# Fitting a helical minibinder to an Immunity protein 35 domain

Target, an Immunity protein 35 domain-containing protein from Actinomycetes: MIFTRRDGNHLAGVLVYDDSEYGFSFNARSAAALGERLGSKGVASILIDTLQLEVDIESGEILFAWGYFPNVRSEVSELRVPAITSGRVVISSEDIFDPGVSYEVPGSRWRTLYDPSSGWVAICTREAVDADFVEVAEGVVLGIERGGLASVWLKPVFR

Starting binder, 91 residues: SRKLTEEEIEKYVDLVMSNLEKILPKILEYAKDDIEKNGFTEEEALELLKRSVKFLIRHDVKKVAHSFKINEKDAKIILKRAWNRFLKQLQ

This is the structural model for those sequences.
Amino acid sequence: MIFTRRDGNHLAGVLVYDDSEYGFSFNARSAAALGERLGSKGVASILIDTLQLEVDIESGEILFAWGYFPNVRSEVSELRVPAITSGRVVISSEDIFDPGVSYEVPGSRWRTLYDPSSGWVAICTREAVDADFVEVAEGVVLGIERGGLASVWLKPVFR
Amino acid sequence: SRKLTEEEIEKYVDLVMSNLEKILPKILEYAKDDIEKNGFTEEEALELLKRSVKFLIRHDVKKVAHSFKINEKDAKIILKRAWNRFLKQLQ
């Protein structure tokens, strides 16, 4: 599973964390803008712990984040938010993605850190000195290093 | 949009249940932590588990409709059946 940055704008919208449901949801600002990114083969998802990154199967583009995530505040830490740029990320895999299926990132163990002073959440598998931090959807940032996913950074509206 | 056959509906229900199976062990681990670390009773932890699975199965009809390239009405049917299967597994 290889993650590759592409030029383009992130998907505008609102990432919400609902404390009563323990889950992330993403509300795209424009249904048309989301629809333009959807191909003819449906969507699948990538599992990051219990978080889901929605993926268009035809293009491999990562669209947004959603899913059950009860441990969002389990470990409090001061986070230094990296330099972030708007972009897109596509995945490629030797496996064929089937519509509606969720796929784990191989070999990854995830640690979640929450900074209450900034509202940032970081889901990390390793320290990444040379990672590229790409905002693919508003408040959804992927830390990519050498084609691997090193971290996911989330800036939700808590409700 | 074409009407799905019962066989097609059951195939999609099986797929939703298969996705739940990939996440369920982690959900159960977090429920155990709620009991051990946060003082939840078993009843409180079970209720949270039910809400969590309901969120995963039923919260986004639009995402299921997009994922399977089906209309939202059929997505609701599929999600309702998946939820009922989950509840039967708890019994």
């Amino acid at each position: 599973m290889i993650f590759t940055r592409r030029d383009g704008n992130h998907l505008a919208g609102v990432l919400v964390y609902d404390d009563s449901e323990y889950g992330f949801s993403f509300n795209a600002r424009s249904a048309a803008a989301l629809g333009e990114r959807l191909g003819s083969k449906g969507v699948a998802s990538i599992l990051i712990d219990t978080l889901q990154l929605e993926v268009d199967i035809e293009s491999g583009e990562i669209l947004f984040a959603w899913g059950y995530f009860p441990n969002v505040r389990s470990e409090v830490s001061e986070l230094r938010v990296p330099a972030i740029t708007s972009g897109r990320v596509v995945i490629s895999s030797e496996d064929i993605f089937d519509p509606g299926v969720s796929y784990e990132v191989p070999g990854s163990r995830w640690r979640t850190l929450y900074d209450p002073s900034s509202g940032w959440v970081a889901i990390c598998t390793r320290e990444a000195v040379d990672a590229d931090f790409v905002e693919v959807a508003e408040g959804v940032v992927l830390g990519i290093e050498r084609g691997g996913l090193a971290s996911v950074w989330l800036k939700p509206v808590f409700r | 949009s074409r009407k799905l056959t019962e066989e097609e509906i059951e195939k999609y229900v099986d797929l939703v249940m298969s996705n739940l199976e990939k996440i369920l062990p982690k959900i159960l681990e977090y429920a155990k932590d709620d009991i051990e670390k946060n003082g939840f009773t078993e009843e409180e932890a079970l209720e949270l588990l039910k809400r969590s699975v309901k969120f995963l199965i039923r919260h986004d009809v639009k995402k299921v409709a997009h994922s399977f390239k089906i209309n939202e009405k059929d997505a609701k049917i599929i999600l309702k059946r998946a939820w009922n299967r989950f509840l039967k597994q708890l019994q």

The site lay across several target strands and their adjoining loops. It included aromatic residues (Tyr22, Trp66, Tyr68), acidic ones (Glu21, Asp49, Glu54) and the stretches around Val43 and Val101. All structures and binding effects here, however believable, came from computation and were never measured.

## The binder's helices and the loop after helix 2

The first mutant changed lysine 22 to histidine in helix 1, and leucine 56 to methionine and histidine 59 to arginine in helix 2. It ranked worse than the start. Neither design could be placed reliably on the target, so contacts offered no explanation.

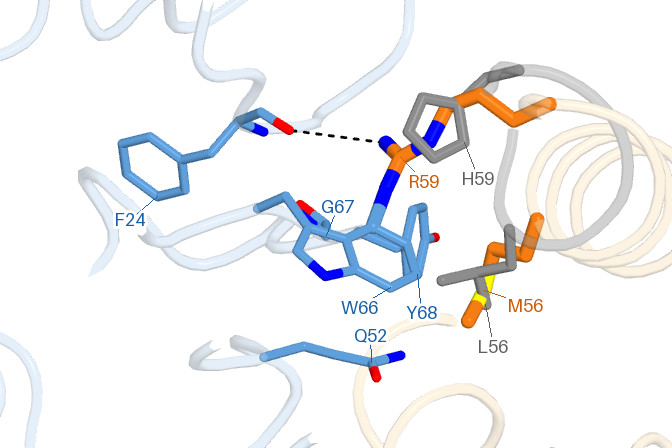
Histidine 59 to arginine and leucine 56 to methionine near target Trp66 and Tyr68, with old side chains in gray, new ones in orange and target residues in blue. Throughout, dashed lines are the polar contacts of just the one model drawn; a bond that most other predictions lack is treated as absent in the text.

Arginine 51 to tyrosine and leucine 56 to lysine, combined with lysine 69 to glutamate in the loop after helix 2, were predicted to be deleterious. The binder's position was still uncertain, and no single mutation could be blamed.

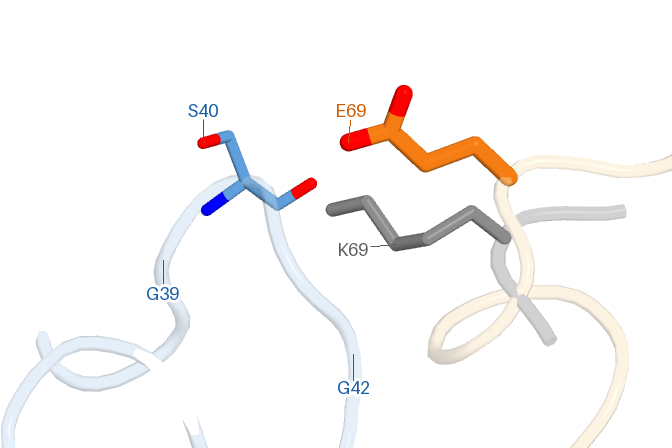
Lysine 69 to glutamate beside target Gly39, Ser40 and Gly42.

With lysine 69 to isoleucine alone, computed binding went up. The binder now had a credible position, with Ile69 against the target's Lys41 and Gly42. A compact hydrophobic side chain may have suited this loop better than a flexible positive one beside another lysine. This mutant became the running best.

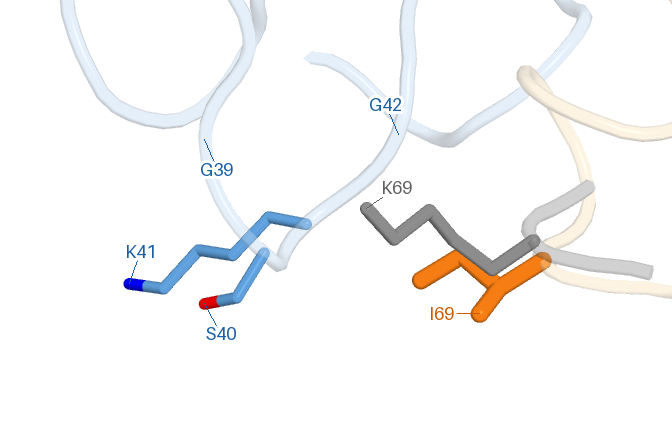
Lysine 69 to isoleucine by the target loop from Gly39 to Gly42.

## Around the target's Val101 and Tyr68

Changing asparagine 19 to aspartate in helix 1 made predicted affinity fall. Asn19 had hydrogen-bonded to the backbone of the target's Gly100 and Ser102 while resting against Val101, and with aspartate the binder's placement became unreliable again. The two side chains are nearly the same shape, so the likely trouble was trading a neutral amide, which can donate hydrogen bonds, for a charged group that normally only accepts them.

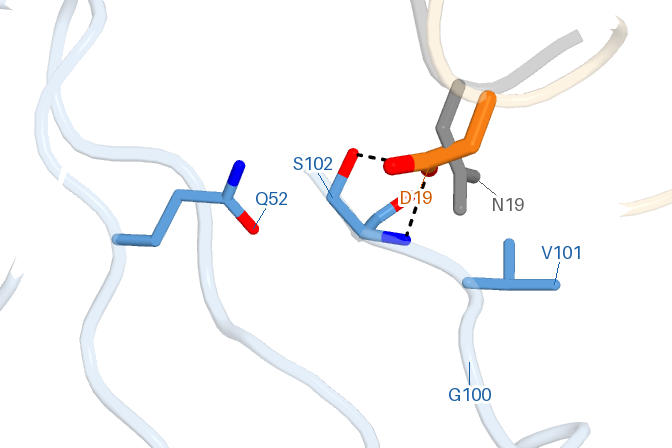
Asparagine 19 to aspartate beside target Gly100, Val101 and Ser102.

Isoleucine 27 to valine in helix 1, with phenylalanine 55 to leucine and serine 67 to threonine in helix 2, was predicted to be neutral. Val27 still reached the target's Tyr68, and Leu55 met that ring too, whereas Phe55 had lain on Glu21 and Gly23. Thr67 stayed against target Val43, with a hydrogen bond between their backbones. Elsewhere, binder Leu15 left Gly100 and binder Asp60 left Trp66. Gains and losses may have cancelled, and the running best stood.

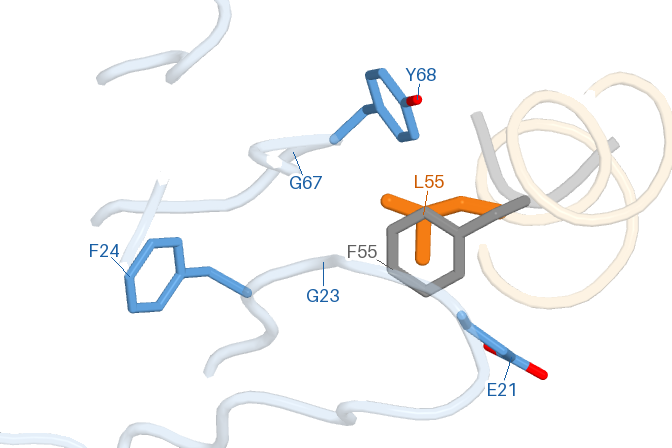
Phenylalanine 55 to leucine among target Glu21, Gly23 and Tyr68.

When serine 52 in helix 2 became asparagine, the modelled interface improved greatly. Both residues touched the target's Tyr68 and hydrogen-bonded to it, so the local contacts did not explain the size of the gain. The longer amide may have let the helix sit differently: binder Lys63 left Trp66 and found hydrogen bonds to Ser45 and the Gly100 backbone, while binder Asp60 and Phe68 lost their contacts with Trp66 and Gly100, respectively. Asn52 was carried forward.

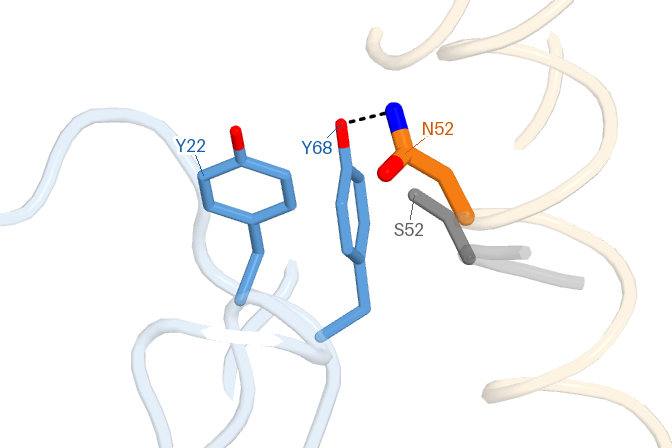
Serine 52 to asparagine next to target Tyr22 and Tyr68.

Pairing asparagine 19 to serine with arginine 51 to glycine sent computed binding sharply down, and the binder no longer settled in a dependable position. Arg51 had only grazed the target's Ser20, whereas Asn19 had gripped the backbone of Gly100 and Ser102. Serine was plausibly too short to do the same, though glycine could also have loosened helix 2.

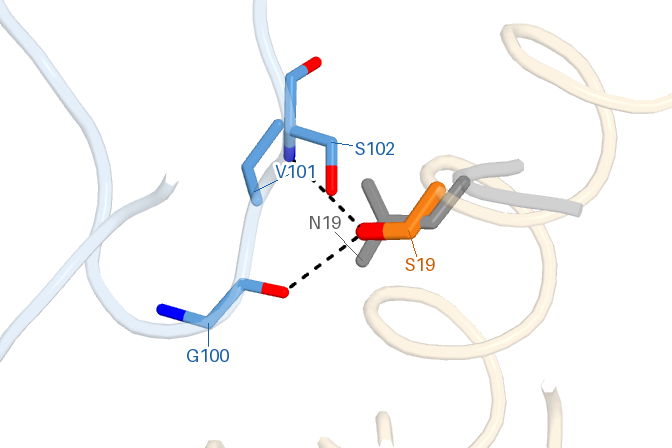
Asparagine 19 to serine opposite target Gly100, Val101 and Ser102.

## Helix 2 over the target's Ser45 and Glu54

The next mutant carried asparagine 19 to arginine, plus leucine 48 to alanine and lysine 63 to glutamate in helix 2. It ranked far worse and could not be positioned with confidence. Besides the Asn19 amide, it gave up Leu48, which had touched the target's Tyr22, and Lys63, which had hydrogen-bonded to Ser45, Ser102 and the Gly100 backbone. Lys63 had also lain against target Glu54, which would be expected to repel a glutamate. Any of these changes could have contributed.

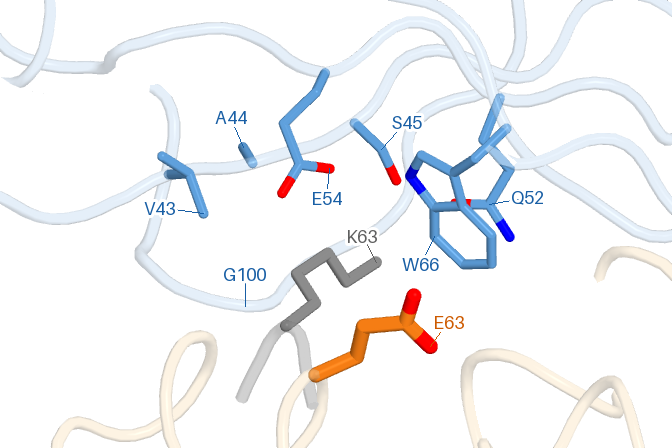
Lysine 63 to glutamate near target Ser45, Glu54 and Gly100, with the mutant laid onto the earlier design's pose.

Leucine 49 to valine, lysine 63 to phenylalanine and histidine 66 to arginine, all in helix 2, raised predicted affinity by a wide margin. Position 49 had no lasting contact with the target before or after. Phe63 gave up the lysine's hydrogen bonds and nestled among the target's Val43, Ala44, Ser45, Trp66 and Gly100. The binder's Arg66 kept the histidine's contacts with Leu38 and Val43 and added a salt bridge to Glu54.

This looked like a division of labor, with a ring covering a largely nonpolar patch and a positive charge meeting the acid from a nearby position. The mutations were not tested separately, and all three entered the running best.

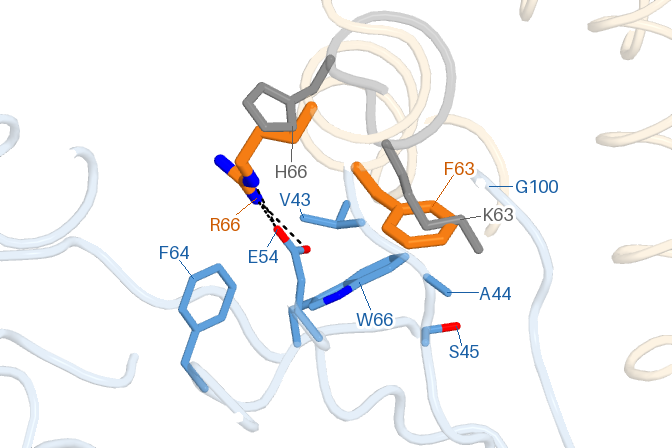
Lysine 63 to phenylalanine and histidine 66 to arginine around target Val43, Ser45, Glu54 and Trp66.

## Along helix 1

Leucine 15 to isoleucine together with tyrosine 30 to phenylalanine was predicted to be beneficial. Ile15 touched the target's Gly100 and Val101, as leucine had. Phe30 lacked the tyrosine's hydrogen bond to Asp49, but stayed against Asp49 and Asn71 and also reached Thr50 and Pro70. Meanwhile, binder Lys26 lost touch with Thr50, and binder Ser67 lost a hydrogen bond to the Gly100 backbone. Dropping the hydroxyl may have let the ring settle more snugly, although Ile15 could share the credit. Both were kept.

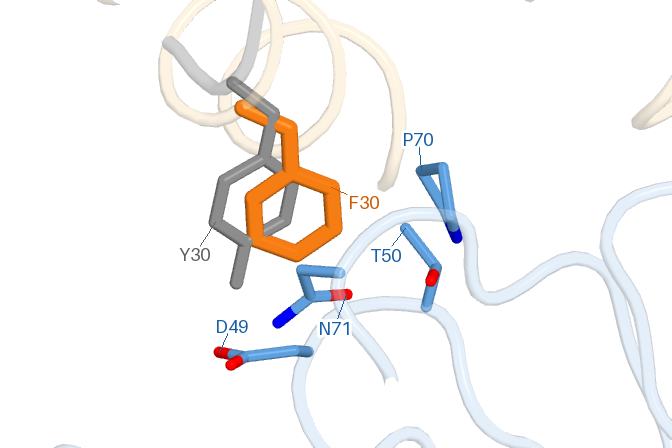
Tyrosine 30 to phenylalanine among target Asp49, Thr50, Pro70 and Asn71.

After isoleucine 27 was changed to asparagine, the modelled interface deteriorated. Either residue touched the target's Tyr68, but a polar amide was probably a poorer partner for that ring than a hydrocarbon side chain. This fitted the earlier tolerance of valine here, albeit alongside other mutations.

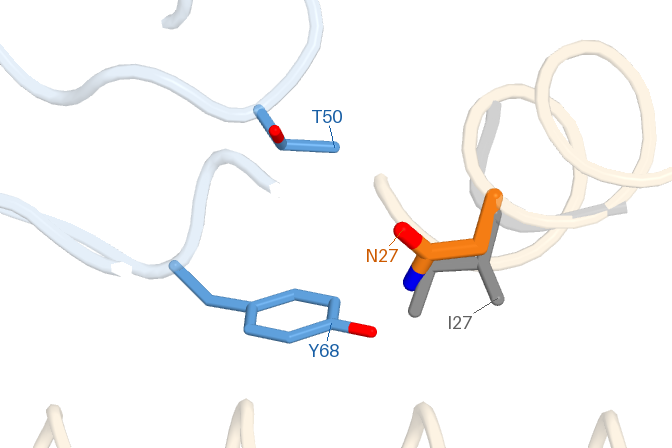
Isoleucine 27 to asparagine near target Thr50 and Tyr68.

Isoleucine 23 to leucine left computed binding essentially unchanged. Both isomers leaned on the target's Leu47 and Thr50, suggesting that the exact branching mattered little. The running best retained Ile23.

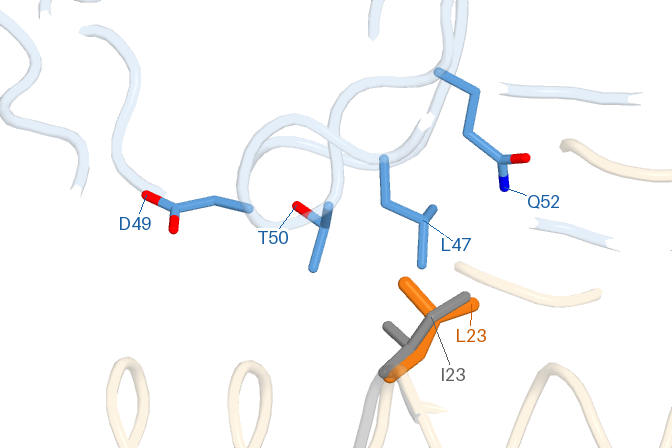
Isoleucine 23 to leucine beside target Leu47 and Thr50.

## Between the target's Val43 and Gly100

Serine 67 to aspartate, near the end of helix 2, ranked worse. Asp67 kept the serine's hydrogen bond to the backbone of target Val43 and pressed against Gly42 and Val43, but the binder as a whole moved. Its Lys22, Ile23 and Lys26 picked up Leu47, Tyr68 and Thr50, respectively. In exchange, Asn19 lost a hydrogen bond to Ser102, Lys26 stopped lying against Asp49, and Phe30 left Thr50. A charge in these close quarters may have been enough to disturb the fit as far away as helix 1.

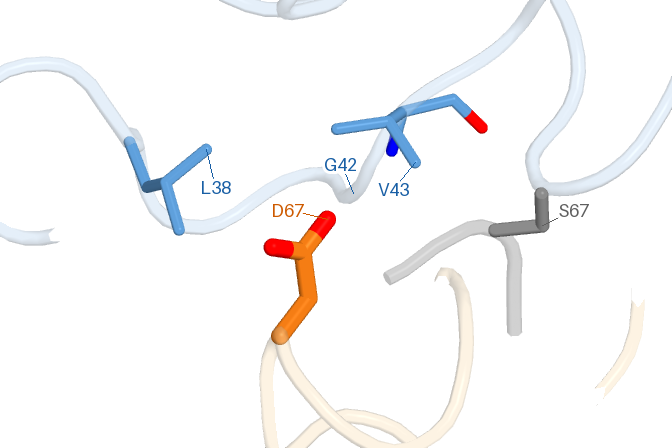
Serine 67 to aspartate by target Leu38, Gly42 and Val43, with the old binder laid onto the new pose.

Predicted affinity fell steeply for aspartate 60 to serine, phenylalanine 63 to tyrosine and serine 67 to threonine, made together in helix 2. Ser60 scarcely reached the target's Trp66, on which Asp60 had rested. Tyr63 hydrogen-bonded to the backbone of target Phe26 and touched Phe64 and Trp66, abandoning Val43, Ala44, Ser45 and Gly100. Thr67 touched Val43 and Gly100 without the serine's hydrogen bond. The binder's His59, Arg66 and Phe68 also lost contact with Trp66, Val43 and Pro99, respectively. Since Thr67 had appeared in a neutral mutant, the redirected ring and the shortened position 60 were the likelier suspects, but neither was isolated.

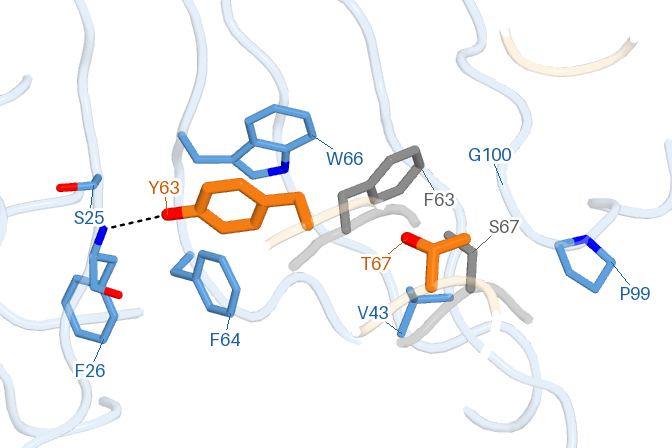
Phenylalanine 63 to tyrosine and serine 67 to threonine near target Phe26, Val43, Trp66 and Gly100.

Isoleucine 15 back to leucine, with asparagine 19 to histidine, was predicted to be strongly deleterious. Leu15 touched the target's Asp98 and Val101 instead of Gly100 and Val101. His19 hydrogen-bonded to Ser102 but missed the backbone groups that asparagine had held. Farther away, binder Lys26 lost its salt bridge to Asp49, amid other reshuffled contacts. Leucine had served in earlier running bests, so suspicion fell mainly on the bulkier histidine.

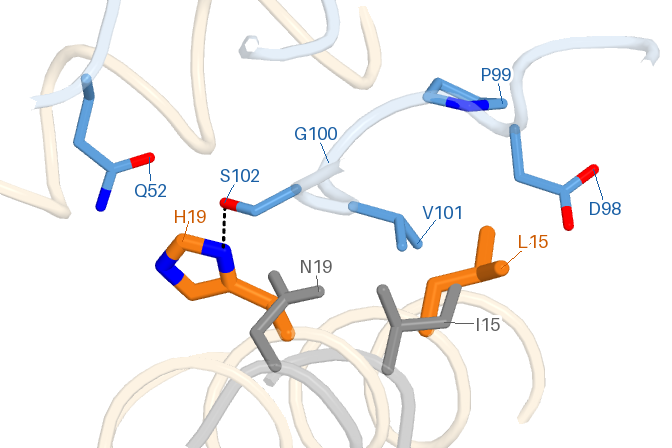
Asparagine 19 to histidine and isoleucine 15 to leucine along target Asp98 to Ser102.

## The whole interface

The best design overall carried Ile15, Phe30, Val49, Asn52, Phe63, Arg66 and Ile69. It ranked far better than the start and had a confidently predicted interface.

Its sequence: SRKLTEEEIEKYVDIVMSNLEKILPKILEFAKDDIEKNGFTEEEALELVKRNVKFLIRHDVKFVARSFIINEKDAKIILKRAWNRFLKQLQ

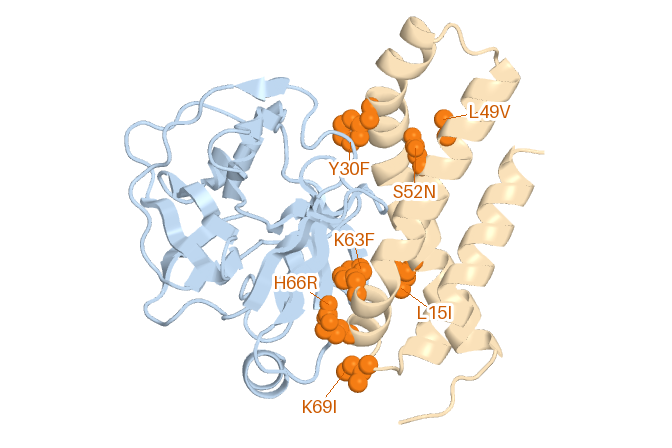
The final complex, with the target in pale blue, the binder in pale orange and side chains that differ from the start as orange spheres.

On helix 1, the predictions favored asparagine at binder position 19, bonded to the backbone of the target's Gly100 and Ser102. Around it they favored aliphatic side chains at 15, 23 and 27, facing Val101, Leu47 and Tyr68, and a phenylalanine at 30 near Pro70.

On helix 2, they favored asparagine at 52 against the target's Tyr68 and a small, uncharged residue at 67 beside Val43, with isoleucine at 69 in the following loop. Phenylalanine at 63 by Trp66 and arginine at 66 by Glu54 were favored as part of one combined change. The binder's Lys26 and Arg58 paired with Asp49 and Glu21, though neither was varied.

The predictions argued against aspartate at 19 or 67 and a polar amide at 27. Less certainly, because other mutations came with them, they also disfavored serine, arginine or histidine at 19 and glutamate or tyrosine at 63.